The binder covers a largely helical surface of Edwardsiella H-NS/StpA-binding protein 2, where nonpolar and aromatic side chains lie among charged ones.

Target sequence: MSTIEFLHKFRKVNNSESLEKLFDHLNYSLHDEKEIINMYRAADHRRAELVSGGQLFDLGCVPKEIWHYVV

Starting nanobody (VHH), numbered sequentially: QVQLVESGGGLVQAGGSLRLSCAASERTFRFRAMGWFRQAPGKEREFVAAIGWDGDTTDYADSVKGRFTISRDNNKNTISLQMNSLKPEDTAVYYCAASKFTLVLRGEGSYSHWGQGTQVTVSS

Structure prediction before any mutation:
Amino acid sequence: MSTIEFLHKFRKVNNSESLEKLFDHLNYSLHDEKEIINMYRAADHRRAELVSGGQLFDLGCVPKEIWHYVV
Amino acid sequence: QVQLVESGGGLVQAGGSLRLSCAASERTFRFRAMGWFRQAPGKEREFVAAIGWDGDTTDYADSVKGRFTISRDNNKNTISLQMNSLKPEDTAVYYCAASKFTLVLRGEGSYSHWGQGTQVTVSS
Repeated sequence: MSTIEFLHKFRKVNNSESLEKLFDHLNYSLHDEKEIINMYRAADHRRAELVSGGQLFDLGCVPKEIWHYVV
Repeated sequence: QVQLVESGGGLVQAGGSLRLSCAASERTFRFRAMGWFRQAPGKEREFVAAIGWDGDTTDYADSVKGRFTISRDNNKNTISLQMNSLKPEDTAVYYCAASKFTLVLRGEGSYSHWGQGTQVTVSS
């Protein structure tokens, strides 16, 4: 599963609590390192979208200043 | 609790070399960027170097570029900093840090876990 495919999964939830539950489930269940890093990239991207009021960004297009607000 | 433990600090003469190591207590950092920061007395903590999860993406502060090399051994859950051509201005406490993110970023606010630091002293 690619980064964009994981991002589509994460975009089905709209708050940090639900996002982190889905992340924890995937982090526990995935075993392939390539899929795990793709999932981590997508999760970080979705965390940035949620702190930006739910604004969607294309992959690689999150403004650098947004990362200061992700906890 | 997750811990980062630095080692390899010490006293070295100018022009000399030193290798720092940082061991992570858990594998949870395997897919995170890792970095080195340093703080000299009376100065703010500053970025030194960072490395991505696979060891391929690196970033260095201008003041250390060409002299320092960051590396990563995921089998041992360690990162290392090879410091060559050391200068007195490299004297500082060096900190290992783990990023919140997969991205290689310079801002210390991007790093969630920090080691206790190891002293590096470069004499003239």

Structures and changes in binding are all predicted here, not measured. Each round mutates the working design, the best binder so far.

Problem: What happens to affinity when T57I+T102S is introduced?

Solution: Predicted affinity falls. In CDR3, T102 rests against target I37, Y40 and R41, while T57 in CDR2 has no stable contact. The variant cannot be placed reliably, and neither mutation can be blamed alone.

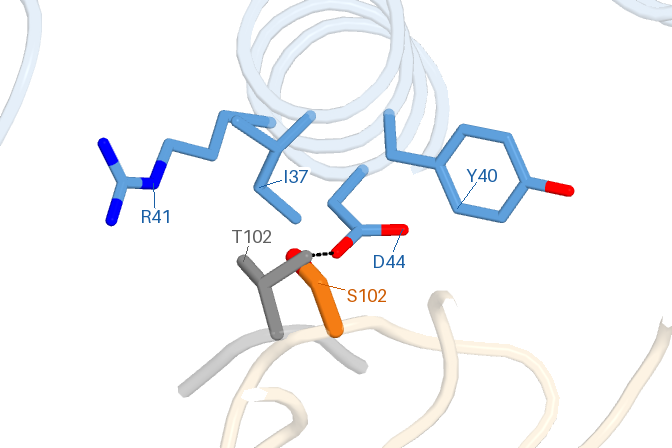
T102S, old side chain gray and new orange, with target I37, Y40, R41 and D44 in blue. Dashes in these pictures mark polar contacts in a single prediction; the text goes by what most predictions agree on, which may be fewer bonds.

Problem: Does R30N+F101Y leave the target bound more firmly?

Solution: No, far less firmly, by prediction. R30N removes CDR1's salt bridge to target E33, and F101Y adds a hydroxyl to a ring lying against target D44, W67 and V70. Either could hurt, but no dependable pose emerges.

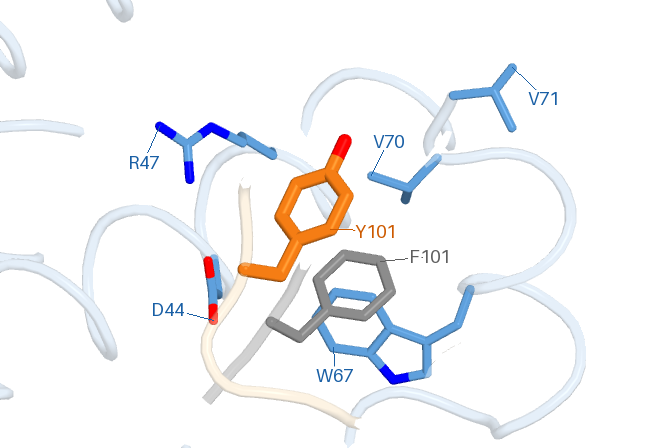
F101Y with target D44, W67 and V70.

Problem: How would binding shift with F101Y+L103A?

Solution: It is predicted to stay about level. Y101 trades target W67 for R47, and the small A103 also leaves W67. The binder shifts, gaining CDR1 hydrogen bonds to target N27 and L30 that may compensate.

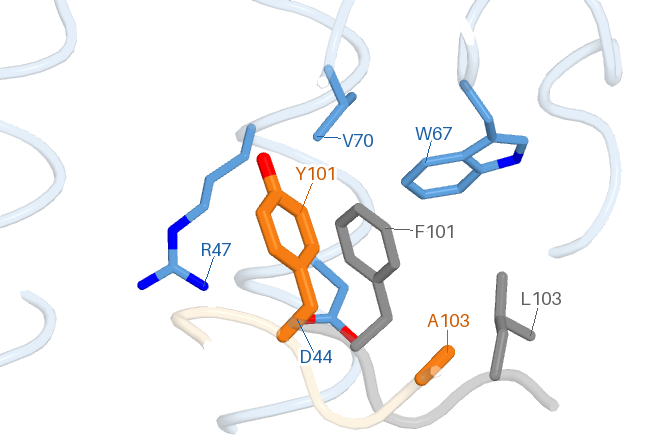
F101Y+L103A with target D44, R47, W67 and V70.

Problem: With R32Y, is binding tightened or loosened?

Solution: Seemingly neither, as modelled. This CDR1 position still touches target Y40 but loses both a salt bridge to target D44 and a likely repulsion from R47, which may cancel. The start remains the working design.

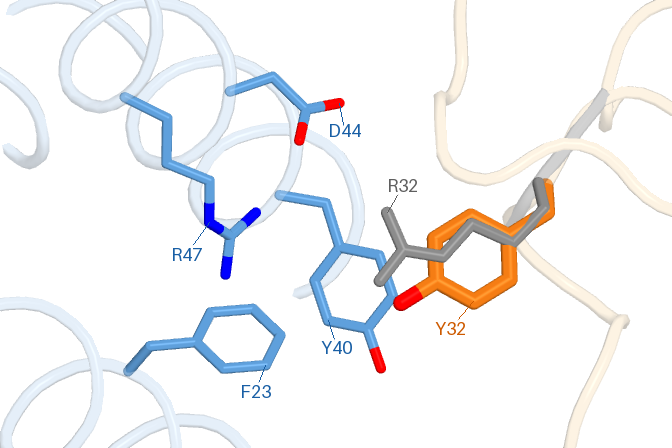
R32Y with target Y40, D44 and R47.

Problem: What does L103I+L105K do to affinity?

Solution: Predicted affinity rises, and both mutations join the working design. I103 keeps leucine's contact with target W67, while K105 exchanges packing for hydrogen bonds to the backbone of target W67 and V70. The pose shifts, adding bonds from T28 to target N27 and from K100's backbone to target R47. Neither mutation can claim sole credit.

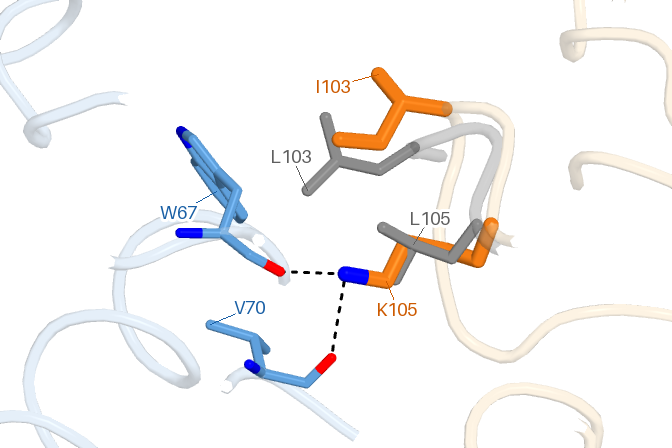
L103I+L105K with target W67 and V70, the old binder overlaid on the new pose.

Problem: Is the target held more firmly after T102S?

Solution: No, less firmly in the model. Serine preserves the hydrogen bonds to target D44 but loses contact with Y40, suggesting that threonine's methyl group supplies useful packing.

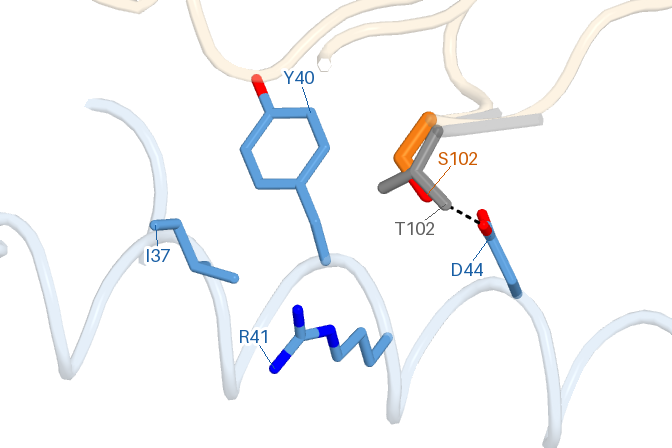
T102S with target Y40 and D44.

Problem: How would binding respond to T28Y?

Solution: It is expected to weaken sharply. In CDR1, T28 nestles against target N27 and hydrogen-bonds to it. A bulky ring may not fit, though the variant's placement is too uncertain to tell.

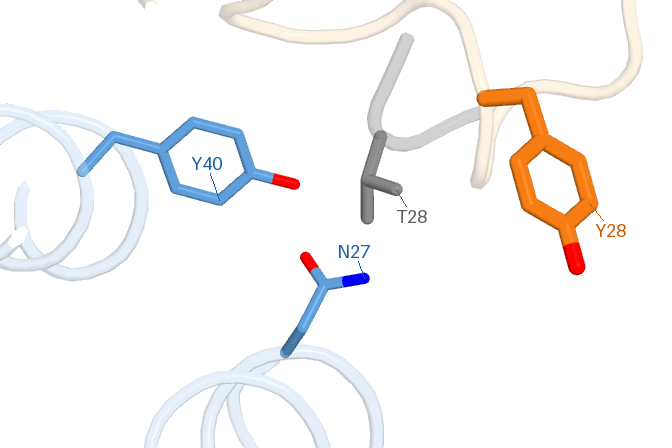
T28Y overlaid on the earlier pose, with target N27 and Y40.

Problem: Does F101M tighten or loosen binding?

Solution: It tightens predicted binding and is carried forward. Methionine keeps target D44 and V70 and reaches W67 in place of R47 and V71, while neighbouring K100 gains a salt bridge to target E20. A flexible chain may let CDR3 settle better than a rigid ring does.

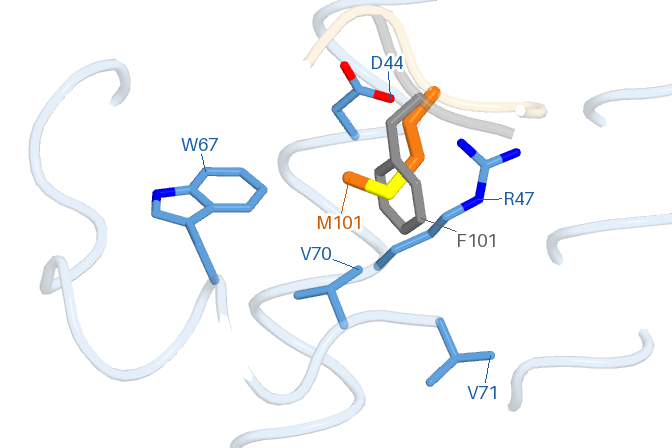
F101M with target D44, R47, W67, V70 and V71.

Problem: What happens to affinity with K100R+K105L?

Solution: Computed affinity rises, and the working design takes both. R100 retains the salt bridge to target E20, and its backbone bonds to target R47. The restored L105 swaps lysine's hydrogen bonds for nonpolar contact with target W67 and V70. Either change could account for the gain.

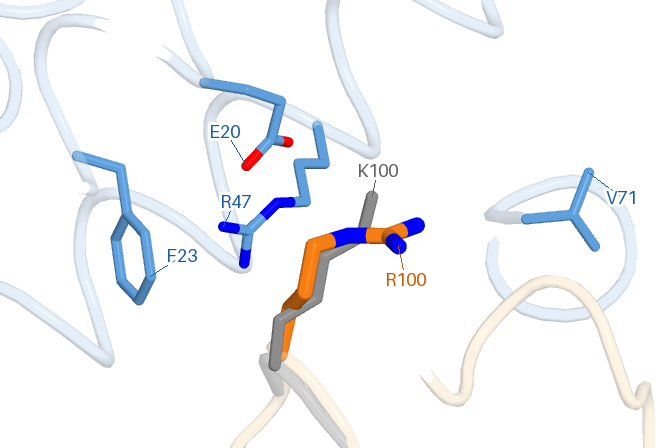
K100R with target E20, F23 and R47.

Problem: Does L105F give a firmer hold?

Solution: No, the predicted hold is weaker. Phenylalanine keeps target W67 but loses V70, and packing by R100 and T102 also lessens. The ring may fit this patch less snugly than leucine.

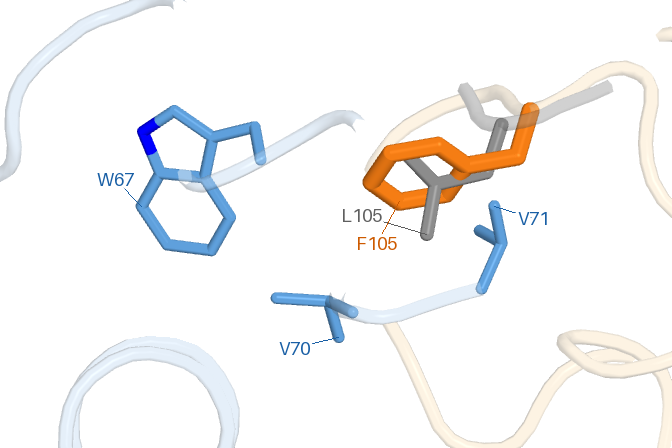
L105F with target W67, V70 and V71.

Problem: How would binding shift if the binder took on T102Y?

Solution: It is predicted to weaken greatly. Tyrosine reaches target I37 and R41 but gives up threonine's side-chain hydrogen bond to target D44, and R100 loses its backbone bond to target R47. Despite the new contacts, the bulk probably displaces the loop.

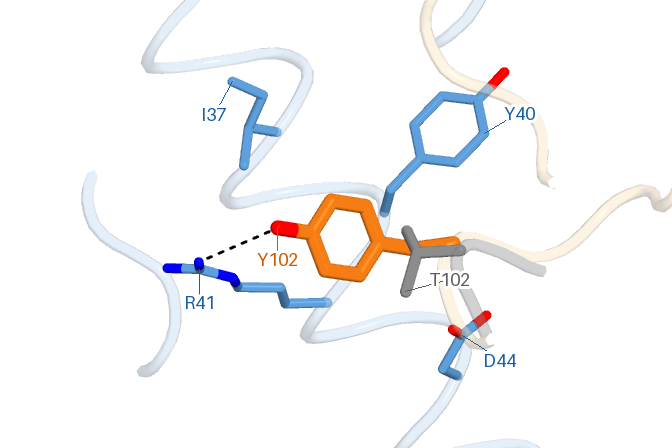
T102Y with target I37, Y40, R41 and D44.

Problem: With R100Y+G109F, is binding tightened or loosened?

Solution: Greatly loosened, as computed. Y100 touches target V71 but cannot form the salt bridge to E20, and CDR1's R27 loses bonds to the target backbone. F109, like glycine, only grazes target V71. The lost charge may contribute, but its effect is not isolated.

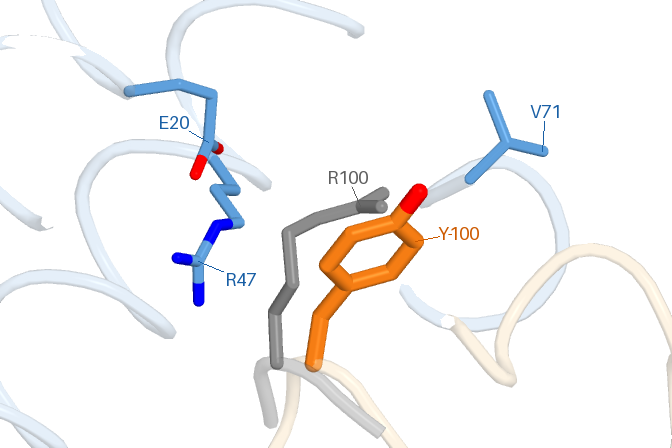
R100Y with target E20, R47 and V71.

Problem: What does R27W+F31H do to affinity?

Solution: Predicted affinity falls steeply. Binder R27 hydrogen-bonds to the backbone of target N27, Y28 and L30, whereas tryptophan merely brushes N27, and T28's bonds disappear too. Histidine keeps F31's contacts with target I36, I37 and Y40 and bonds to E33, but may be too polar for that patch.

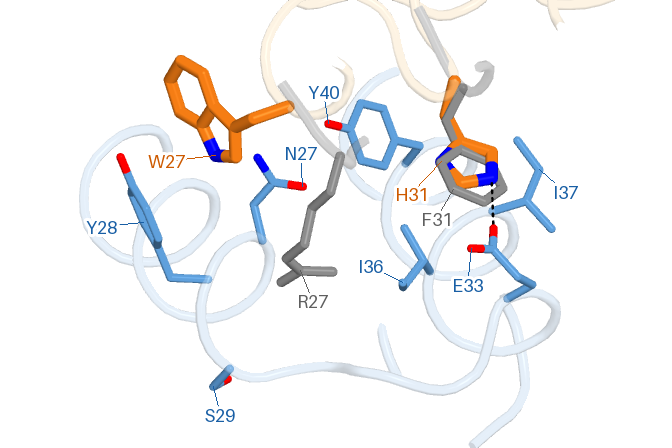
R27W+F31H with target N27, Y28, E33, I36, I37 and Y40.

Problem: Does M101Y+L105W leave the target bound more firmly?

Solution: No, far less firmly in the model. Y101 loses target W67, while W105 spreads beyond target W67 and V70 onto H68 and V71. T102 no longer packs against target D44, hinting that the larger rings crowd CDR3.

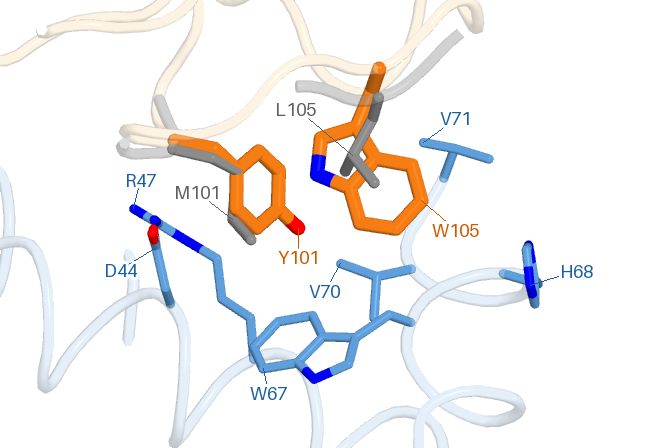
M101Y+L105W with target D44, W67, H68, V70 and V71.

Problem: How would M101N change binding?

Solution: Little change is predicted, so M101 stays. Asparagine gives up target R47, W67 and V70 but hydrogen-bonds to D44, which may repay the lost packing.

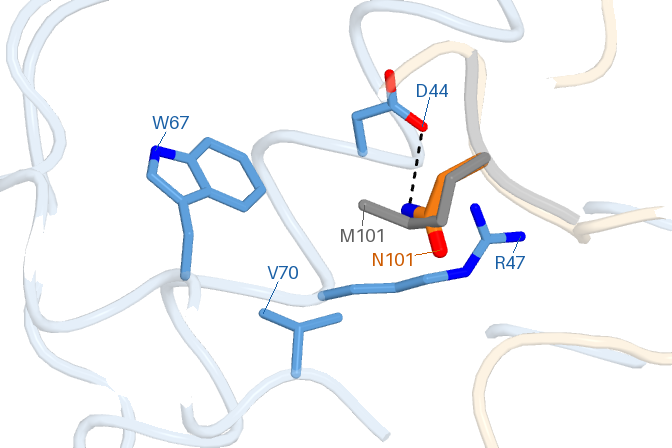
M101N with target D44, R47, W67 and V70.

Problem: Does R32L tighten or loosen binding?

Solution: It loosens predicted binding considerably. R32 now only skims target N27 and Y40. Leucine settles against Y40, but binder R27 loses its bonds to the target backbone, so the cost may come from rearranging CDR1.

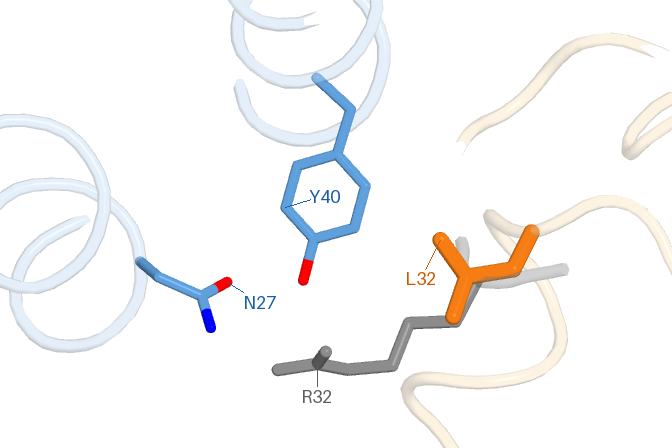
R32L with target N27 and Y40.

Problem: What happens to affinity when E26Q is introduced?

Solution: Computed affinity falls. Although similar in size, glutamine drops E26's hydrogen bond to target N27, and binder R27 and T28 lose some of theirs. The glutamate may help organize this CDR1 network.

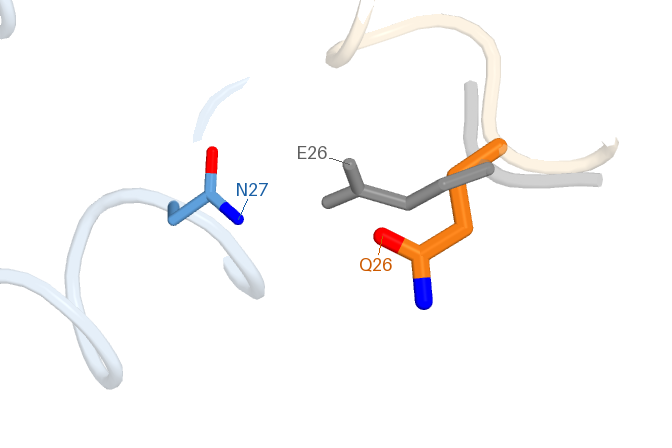
E26Q with target N27.

Problem: Is the target held more firmly after R100N+G109P?

Solution: No, about as firmly, by prediction, and the pair is not kept. N100 replaces the salt bridge to target E20 with a hydrogen bond and touches F23. P109 meets target V71, while L105 leaves target W67. These gains and losses may balance.

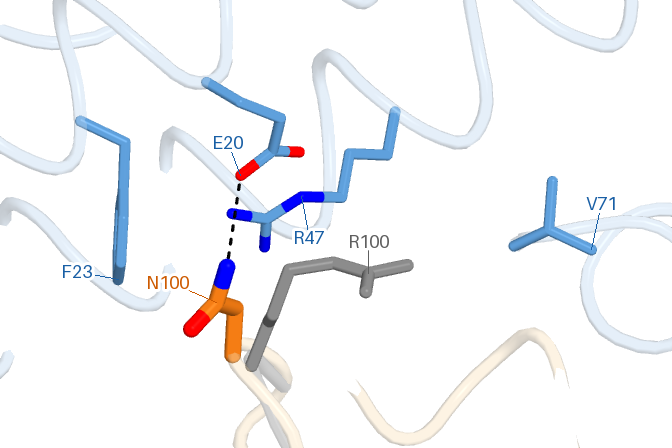
R100N with target E20, F23, R47 and V71.

The best design overall carries K100R+F101M+L103I, with position 105 back at leucine. It is predicted to bind far better than the start, through a confidently modelled interface.

Final sequence: QVQLVESGGGLVQAGGSLRLSCAASERTFRFRAMGWFRQAPGKEREFVAAIGWDGDTTDYADSVKGRFTISRDNNKNTISLQMNSLKPEDTAVYYCAASRMTIVLRGEGSYSHWGQGTQVTVSS

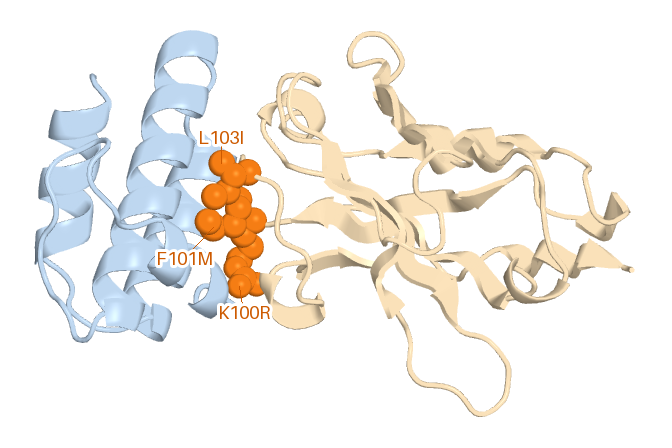
The final complex, target pale blue and binder pale orange, with side chains that differ from the start as orange spheres.

The predictions favor a binder that grips this target with both CDR1 and CDR3. In CDR1, polar E26, R27 and T28 hydrogen-bond around target N27, and positive R30 pairs with target E33. Aromatic F31 covers target I36, I37 and Y40, joined at I37 by CDR2's W53.

In CDR3, they favor a side chain at 100 that bonds to target E20, methionine or asparagine at 101, threonine at 102 against target Y40 and D44, and aliphatic residues at 103 and 105 beside target W67. They disfavor shrinking T102, neutralizing E26, placing leucine at 32, or adding rings at 28, 102 or 105. Rings at 27 and 100 are also suspect, though tested only alongside other mutations. Across these predictions, touching more of the target does not help when the existing contacts suffer for it.